# Side-chain mutations in a minibinder against RlpA

The starting design was a helical minibinder of 94 residues directed at RlpA, an endolytic peptidoglycan transglycosylase from Gammaproteobacteria.

Target sequence: MKANFLRANLIALATLTLFACSGTPQREPQDSAPPPSQVPDIASIPDAVPKQEPLSRYGNMPSYEVFGKTYYTKASAEGYKERGVASWYGTKFHGRRTSSGEPYDMYAMTAAHKTLPLPTYAEVTNLENGRKVIVRINDRGPFVGDRIIDLSYTAAVKLGIKERGTGMVEVRAITPGGASPSTPRQPTETQTQTQAQPQPQKVAQTSPMDAGVYLQVGAFSTMSRAQEVKTTLEQQISDSVRIQPVSRPQGDVYRVRIGPLANVEQSDALADRLSRMGFAETQVVVE

Starting binder sequence: MSRFKYSPEAISQLLEVFARRLVRFFRERGFGGERADTSAVRVYGIVYQLGREDASLEELLEELREAGFDEVVADKEMREDLEFALELVKQQAR

Structure prediction before any mutation:
Amino acid sequence: MKANFLRANLIALATLTLFACSGTPQREPQDSAPPPSQVPDIASIPDAVPKQEPLSRYGNMPSYEVFGKTYYTKASAEGYKERGVASWYGTKFHGRRTSSGEPYDMYAMTAAHKTLPLPTYAEVTNLENGRKVIVRINDRGPFVGDRIIDLSYTAAVKLGIKERGTGMVEVRAITPGGASPSTPRQPTETQTQTQAQPQPQKVAQTSPMDAGVYLQVGAFSTMSRAQEVKTTLEQQISDSVRIQPVSRPQGDVYRVRIGPLANVEQSDALADRLSRMGFAETQVVVE
Amino acid sequence: MSRFKYSPEAISQLLEVFARRLVRFFRERGFGGERADTSAVRVYGIVYQLGREDASLEELLEELREAGFDEVVADKEMREDLEFALELVKQQAR
Repeated sequence: MKANFLRANLIALATLTLFACSGTPQREPQDSAPPPSQVPDIASIPDAVPKQEPLSRYGNMPSYEVFGKTYYTKASAEGYKERGVASWYGTKFHGRRTSSGEPYDMYAMTAAHKTLPLPTYAEVTNLENGRKVIVRINDRGPFVGDRIIDLSYTAAVKLGIKERGTGMVEVRAITPGGASPSTPRQPTETQTQTQAQPQPQKVAQTSPMDAGVYLQVGAFSTMSRAQEVKTTLEQQISDSVRIQPVSRPQGDVYRVRIGPLANVEQSDALADRLSRMGFAETQVVVE
Repeated sequence: MSRFKYSPEAISQLLEVFARRLVRFFRERGFGGERADTSAVRVYGIVYQLGREDASLEELLEELREAGFDEVVADKEMREDLEFALELVKQQAR
């Protein structure tokens, strides 16, 4: 056993015997927002501007492991689009280097992702309010909770998730090479189009896509096992439980899901309860 | 022993052990769960890349200091783990 492990145990033992001061081992202070007087005008900070970049020297190993779980990095971001829960990381990480080796700047439009190439540019859409931001993914994570992306502070503020801490999002990778101007303009064909009209810059398009948060409790090879789990859950919780069949080449799978849940906070609370009931490996699904 | 050639499966398993020791190292020093995980992934990524570049242990330790990992470099057992992991990555790259 390492001497460092023994030191940590001594600290924990002291907190078990006394509460006269901060003897509790709360070694990691909680992340926080910067003081209001130090926050720049977030609206003036532009989104990341997609451009073609070489892969970062660091952070693009083909696979890596965190606590027994292996992550396989993607060679390309092309076609990536996924829904999930976003969170953000705050002032404590400011100035620390990301997995790509760049310093984390909480005022830059950056993010962490488990598997996309570093760097990757992505559009992140808040599915609850319709806001969109463009971020440059330059870090790995998140690894705790069932979150798909961790945003910089500024990205979280602009996306509208900073105050709640989490939000339902869609992450879509941007391929900068596909934005090239159409050089083969067809001036030889006459088309009725184009006028110099002032384009309204209002992004008032808030189409409320009714995204839902679900907790997947398990995936089973038979309906009868899925039904047993569903029945057990219905005896313990009041939320709706459903079985979603999925056809696969290896055979049918029956997913037991709880939801839709009202928000991410309720899904987190429910996941904690399910863990205490023996369902410790739930997965958050945003649809 | 340091010249032993490991099979690809053995290298993979030993690098998994190294990754777990990195996370434990940071958590024992008061890093929160996500911060410990992120720091461990950064150290692992530096070891991986420099091993692929056939870097010396001294080059690895310098890069880790510049990356802000003085605590990793200062720990005797972790230096031994770093040297071993670096050699494993070098063998994997051959």

The binder's second helix made most of the interface, running from target F67, F93 and F143, past Y64 and M61, to R57 and Y58. Helix 1 lay against target E65 and F67, while helix 3 also reached R57 and Y58. All structures and effects described here come from computational prediction, not measurement.

## I46→F/E77→D

Binder I46, in helix 2, rested against target Y58, whereas E77, in helix 5, had no stable partner. The predicted outcome of I46→F/E77→D for target engagement was essentially no change, so the starting design remained the reference, the best design so far. F46 still met Y58 and D77 stayed free, although binder E63 lost its packing against Y58. Position 46 apparently had room for a larger hydrophobic group.

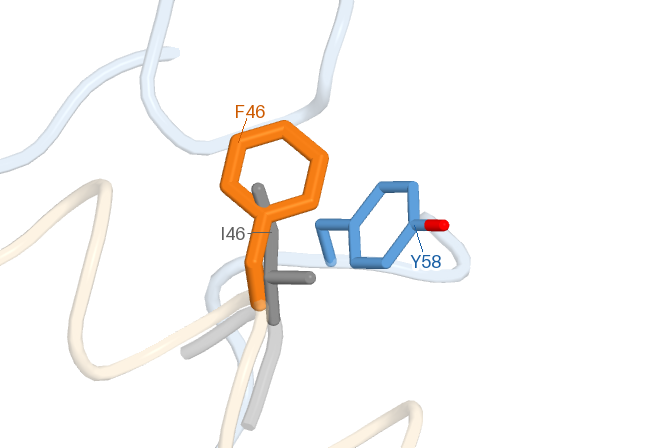
I46→F beside target Y58, with the old side chain in gray, the new one in orange and target residues in blue. Here and below, any dashes link polar atoms that lie close in one sampled model; a bond that most other predictions lack is treated as absent in the text.

## R29→Q/Q49→F

Binder Q49, in helix 2, lay against target R57 and Y58, while R29, in helix 1, made no lasting contact. The pair was predicted to be affinity-reducing and was dropped. The variant could not be placed reliably on the target, leaving no contacts to interpret, but the interfacial Q49→F is the likelier cause.

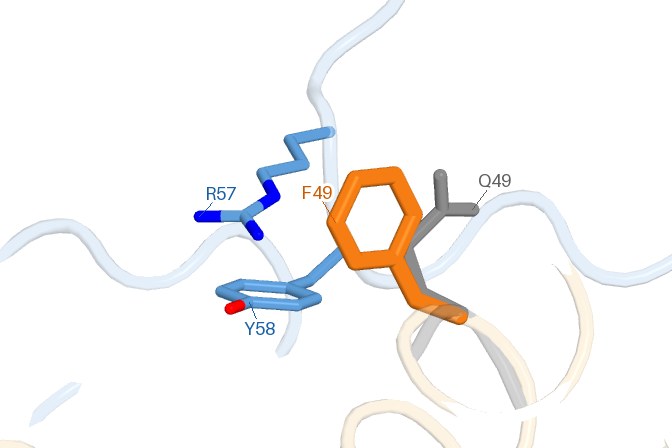
Q49→F near target R57 and Y58, with the variant superimposed on the reference pose.

## G33→L

This round gave a side chain to binder G33, a helix 2 residue without a consistent target contact. With G33→L, the binder was expected to bind about as tightly, and the reference stood. The leucine reached target F67, but this added hydrophobic contact seemed to count for little by itself.

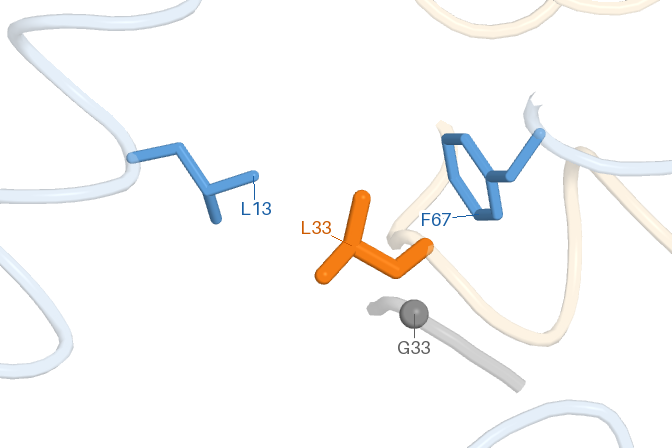
G33→L with target L13 and F67.

## E16→K/G33→L

The same mutation of G33 was paired with a charge reversal at binder E16, in helix 1, which sat against the similarly negative target E65. What followed for predicted binding was enhancement, and this variant became the reference. K16 stayed against E65, while L33 only grazed target P25, F67 and V144. Since G33→L alone had been neutral, the gain points to E16→K, probably through relief of charge repulsion.

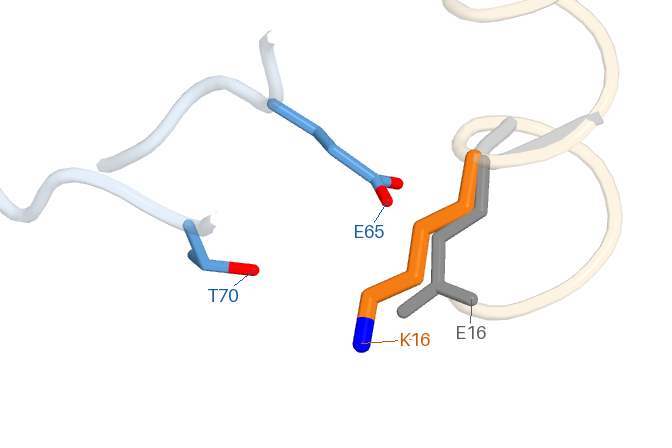
E16→K near target E65 and T70, with the previous binder superimposed on the new pose.

## L33→M/Y44→F/D81→N

In helix 2, binder L33 skimmed target P25, F67 and V144, and Y44 leaned on M61 and Y64; binder D81, in helix 5, was unengaged. The triple variant's computed affinity roughly matched that of the reference, which was retained. M33 settled against target P25, F44 kept both of the tyrosine's partners, and N81 found none. The hydroxyl at position 44 therefore appeared dispensable.

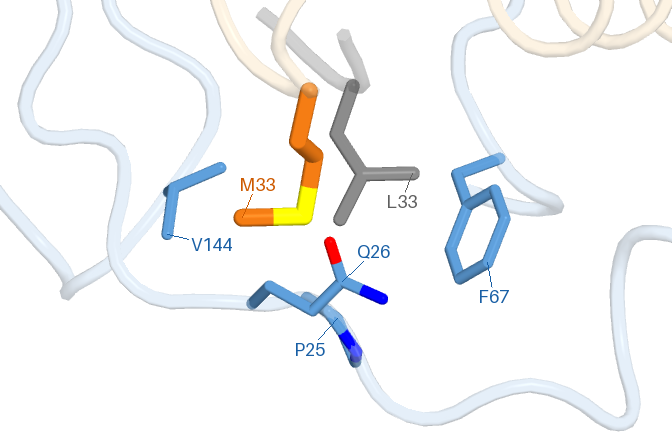
L33→M among target P25, Q26, F67 and V144.

## E34→N/D81→A

Binder E34, in helix 2, held its negative charge near target D150, and D81 had no regular contact. The modelled outcome of neutralizing both was no real change in engagement, and neither mutation was kept. The pose shifted, N34 formed a backbone hydrogen bond with target E28, and A81 remained free. Any benefit from removing the like charge may have been offset by the rearrangement.

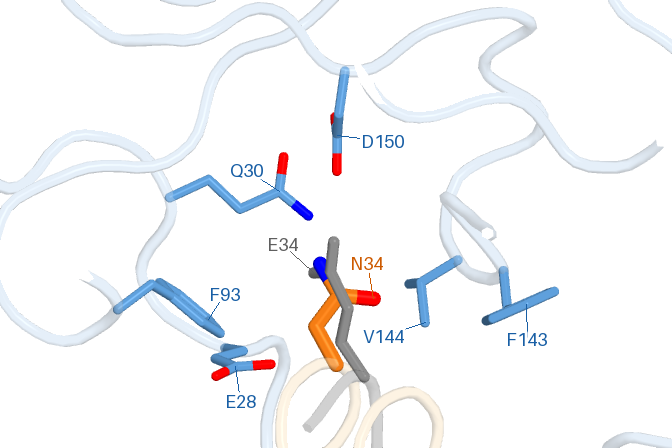
E34→N with target residues including E28, F143, V144 and D150.

## F4→I/K16→R/E71→D

Binder K16 touched target E65, while F4, in the N-terminal loop, and E71, in helix 4, lacked steady partners. The prediction classed these mutations as affinity-reducing, and they were discarded. R16 still met E65, and neither I4 nor D71 engaged the target. The contacts do not explain the loss or single out one mutation.

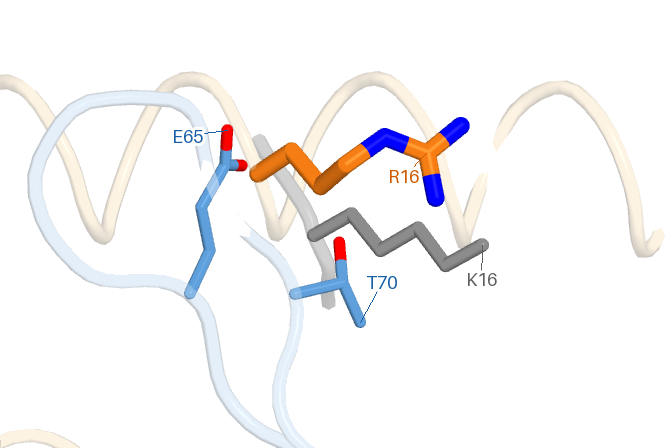
K16→R beside target E65 and T70.

## Q49→R/A67→Q

Binder Q49 adjoined target R57 and Y58, and binder A67, in helix 3, brushed target R97. With Q49→R/A67→Q, the binder was expected to bind far less tightly, so the reference was unchanged. No dependable pose emerged. An arginine beside target R57 would plausibly be repelled, although a contribution from A67→Q cannot be excluded.

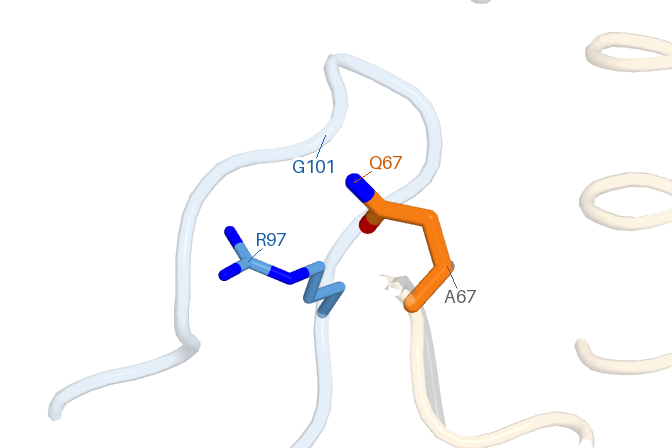
A67→Q near target R97 and G101, with the variant superimposed on the reference pose.

## Y44→L

Leucine replaced the aromatic binder Y44, which spanned target M61 and Y64. The predicted consequence was impaired binding, and the mutation was set aside. L44 held only M61, and the pose moved, separating binder R27 from target F67 and breaking a backbone hydrogen bond between binder E66 and target R97. In this background, the shorter side chain may have been unable to steady the helix against Y64.

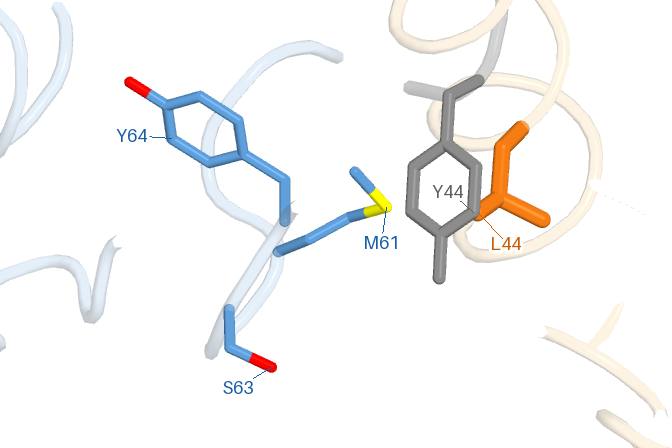
Y44→L with target M61, S63 and Y64.

## F4→E/R21→H/A67→M

Binder F4 had no stable contact, R21 in helix 1 lightly touched target N9 and L10, and A67 only just reached target R97. Computed affinity increased relative to the reference, and all three mutations were carried forward. E4 and H21 made no persistent contacts, but M67 nestled against target Y58, R97 and G101, while binder E66 lost its backbone hydrogen bond to R97. The long, flexible methionine probably filled space that alanine had left open, though this round did not isolate it.

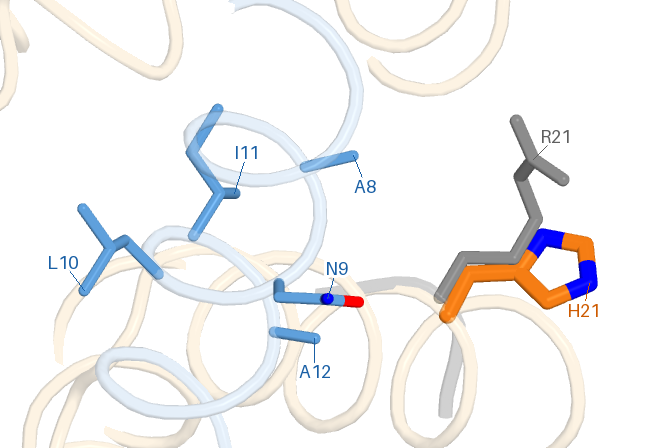
R21→H beside the target segment from A8 to A12, including N9 and L10.

## T38→L/M67→A

Binder T38, in helix 2, lay on target F143, and binder M67 bridged target Y58, R97 and G101. The predicted outcome of T38→L/M67→A for engagement was a loss, and the reference was kept. L38 still met F143, but A67 scarcely reached R97. In the altered pose, binder V17 and F18 met target F5, and V17 also met N9, while binder Y44 left target M61 and Y64 and binder R27 left target F67. This fits a useful role for the methionine, although the bulkier L38 could also have displaced the helix.

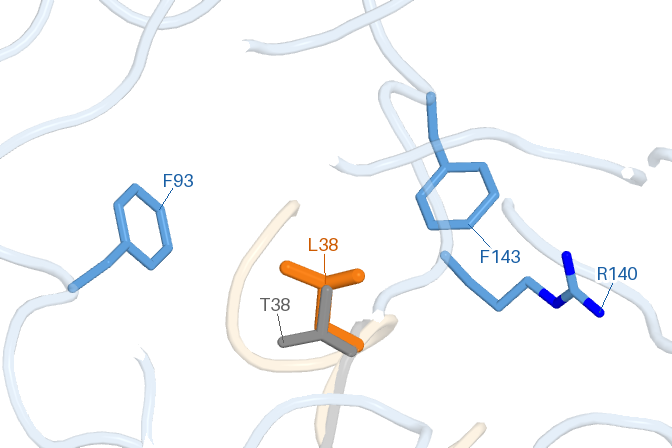
T38→L near target F93, R140 and F143, with the previous binder superimposed on the new pose.

## E34→D/E63→Y

Binder E34 sat near target D150. Binder E63, in helix 3, formed a salt bridge with target R57 and both hydrogen-bonded to and rested on Y58. In the prediction, the double mutation was strongly affinity-reducing, and it was not adopted. The binder shifted, with D34 touching target V144 but remaining near D150. Y63 lay against Y58 without either polar interaction, and binder M67 lost contact with Y58. Removal of the E63 carboxylate is the likeliest cause, though it was not tested alone.

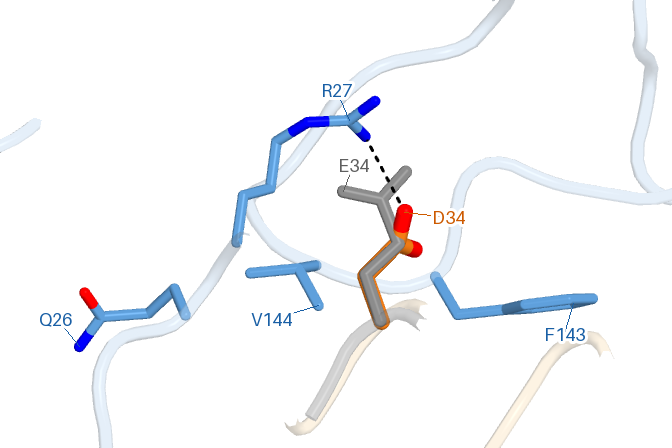
E34→D near target Q26, R27, F143 and V144, with the previous binder superimposed on the new pose.

## F31→Q/Q49→I

Binder F31, in the loop before helix 2, had no settled contact, while Q49 met target R57 and Y58. The variant's modelled affinity fell far below that of the reference, which stayed in place. Q31 grazed target R96, and I49 retained only Y58. The pose also changed, parting binder T38 from target F143 and binder Y44 from target Y64. A branched, nonpolar residue may suit the surface beside R57 poorly, but F31→Q could share responsibility.

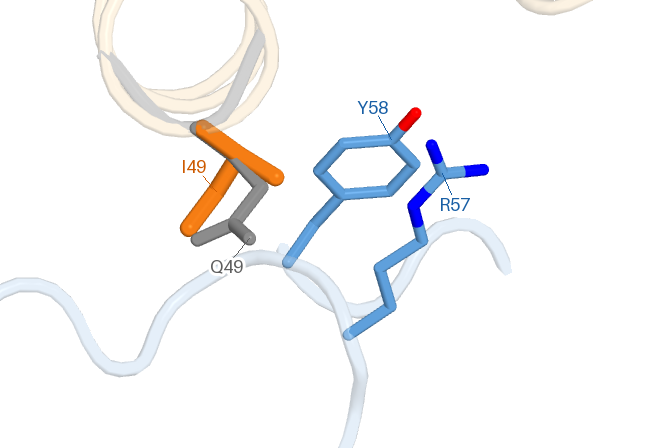
Q49→I near target R57 and Y58, with the previous binder superimposed on the new pose.

## Q49→K

Binder Q49, the neighbour of target R57 and Y58, was next mutated alone. With lysine there, the binder was expected to bind much less tightly, so glutamine was retained. No bound arrangement could be assigned with confidence. Repulsion from R57 is plausible, and since variants carrying phenylalanine, arginine or isoleucine also lost ground, the site seems to prefer a neutral, polar side chain.

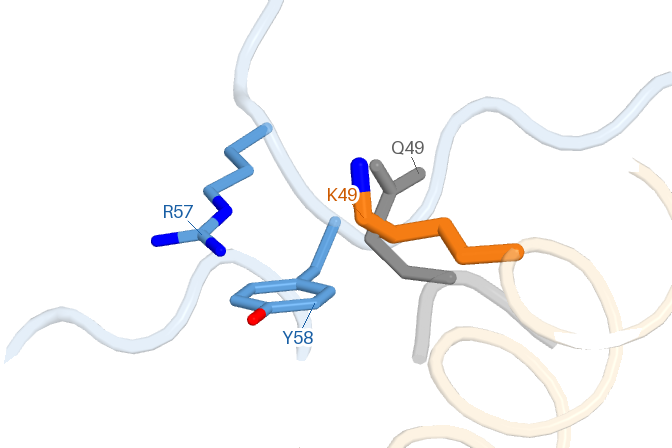
Q49→K with target R57 and Y58.

## R35→A

Binder R35, in helix 2, lay along target K92 and F93, close to the like charge of R96. Truncation to alanine had no appreciable net effect on predicted binding and was not carried forward. The pose adjusted, leaving A35 in faint contact with target E28 and R96. Lost packing and relieved repulsion may have cancelled.

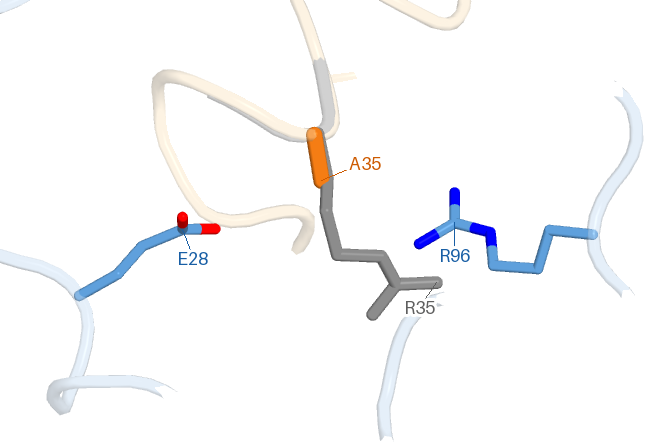
R35→A near target E28 and R96, with the previous binder superimposed on the new pose.

## D37→A

Binder D37, in helix 2, sat against the nonpolar target residues V66 and F143. With alanine in its place, computed affinity rose, and the variant became the reference. A37 fitted against target F67 and F143. Binder L33 and E34 gained backbone hydrogen bonds to target E28, and L33 met F67 as binder R27 released it. Burying a carboxylate among hydrophobic groups is costly, so its removal probably let this end of the helix seat more favorably.

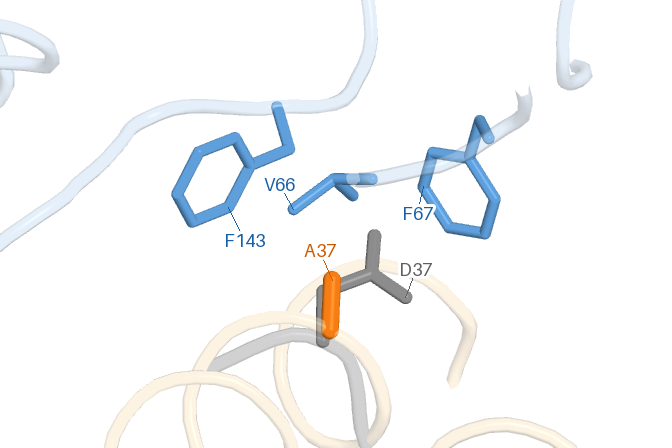
D37→A near target V66, F67 and F143, with the previous binder superimposed on the new pose.

## H21→Y/Y44→L/E53→D

In this reference, binder H21 contacted target N9 and L13, Y44 covered M61 and Y64, and E53, in helix 2, formed a salt bridge with R57. The predicted outcome of the three mutations was little or no change in engagement, and none was kept. Y21 lay against target F5 and N9, L44 touched only M61, and D53 preserved the salt bridge. Because Y44→L alone had been unfavorable earlier, either its companions or the newer background may have compensated.

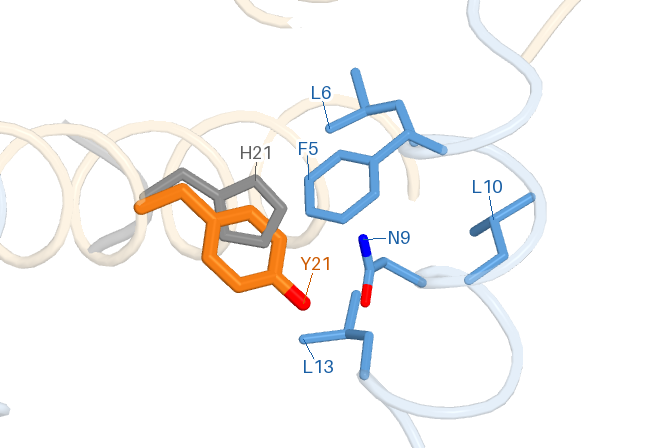
H21→Y with target F5, L6, N9, L10 and L13.

## The resulting design and what the predictions favor

The best design overall carried F4→E/E16→K/R21→H/G33→L/D37→A/A67→M. It was predicted to bind far better than the starting design, with a confidently modelled interface.

Final binder sequence: MSREKYSPEAISQLLKVFARHLVRFFRERGFGLERAATSAVRVYGIVYQLGREDASLEELLEELREMGFDEVVADKEMREDLEFALELVKQQAR

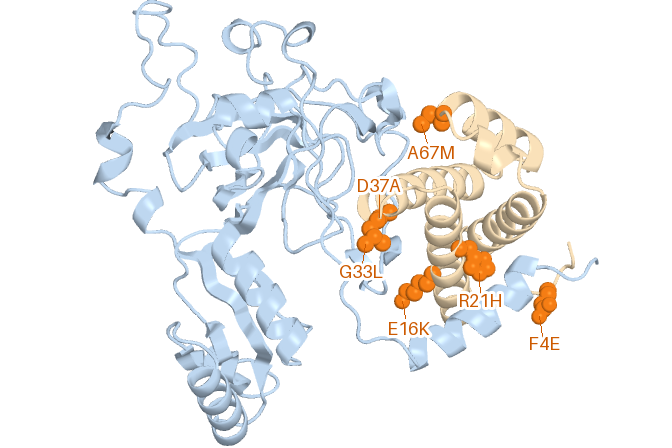
The final complex, with the target in pale blue, the binder in pale orange and the side chains that differ from the start as orange spheres.

In the predictions, helix 2 carried the interface. Binder A37, T38 and V41 covered target F143, and a small nonpolar residue was favored over an acid at position 37. Binder R42 paired with target D139, although it was never varied. An aromatic ring at position 44 reached both target M61 and Y64, whereas leucine was tolerated in only one of two settings. Helices 1 and 5 also met the target's N-terminal helix, but the value of those contacts was not isolated.

The most sensitive region appeared to surround target R57 and Y58. There the predictions favor a neutral, polar glutamine at binder position 49 and, on the evidence of combined mutations, glutamate at 63 and a long hydrophobic residue such as methionine at 67. Opposite target E65, they favor lysine at position 16. They argue against acids at binder positions 16 and 37, against positive or hydrophobic replacements at 49, and, more tentatively, against giving up the carboxylate at 63.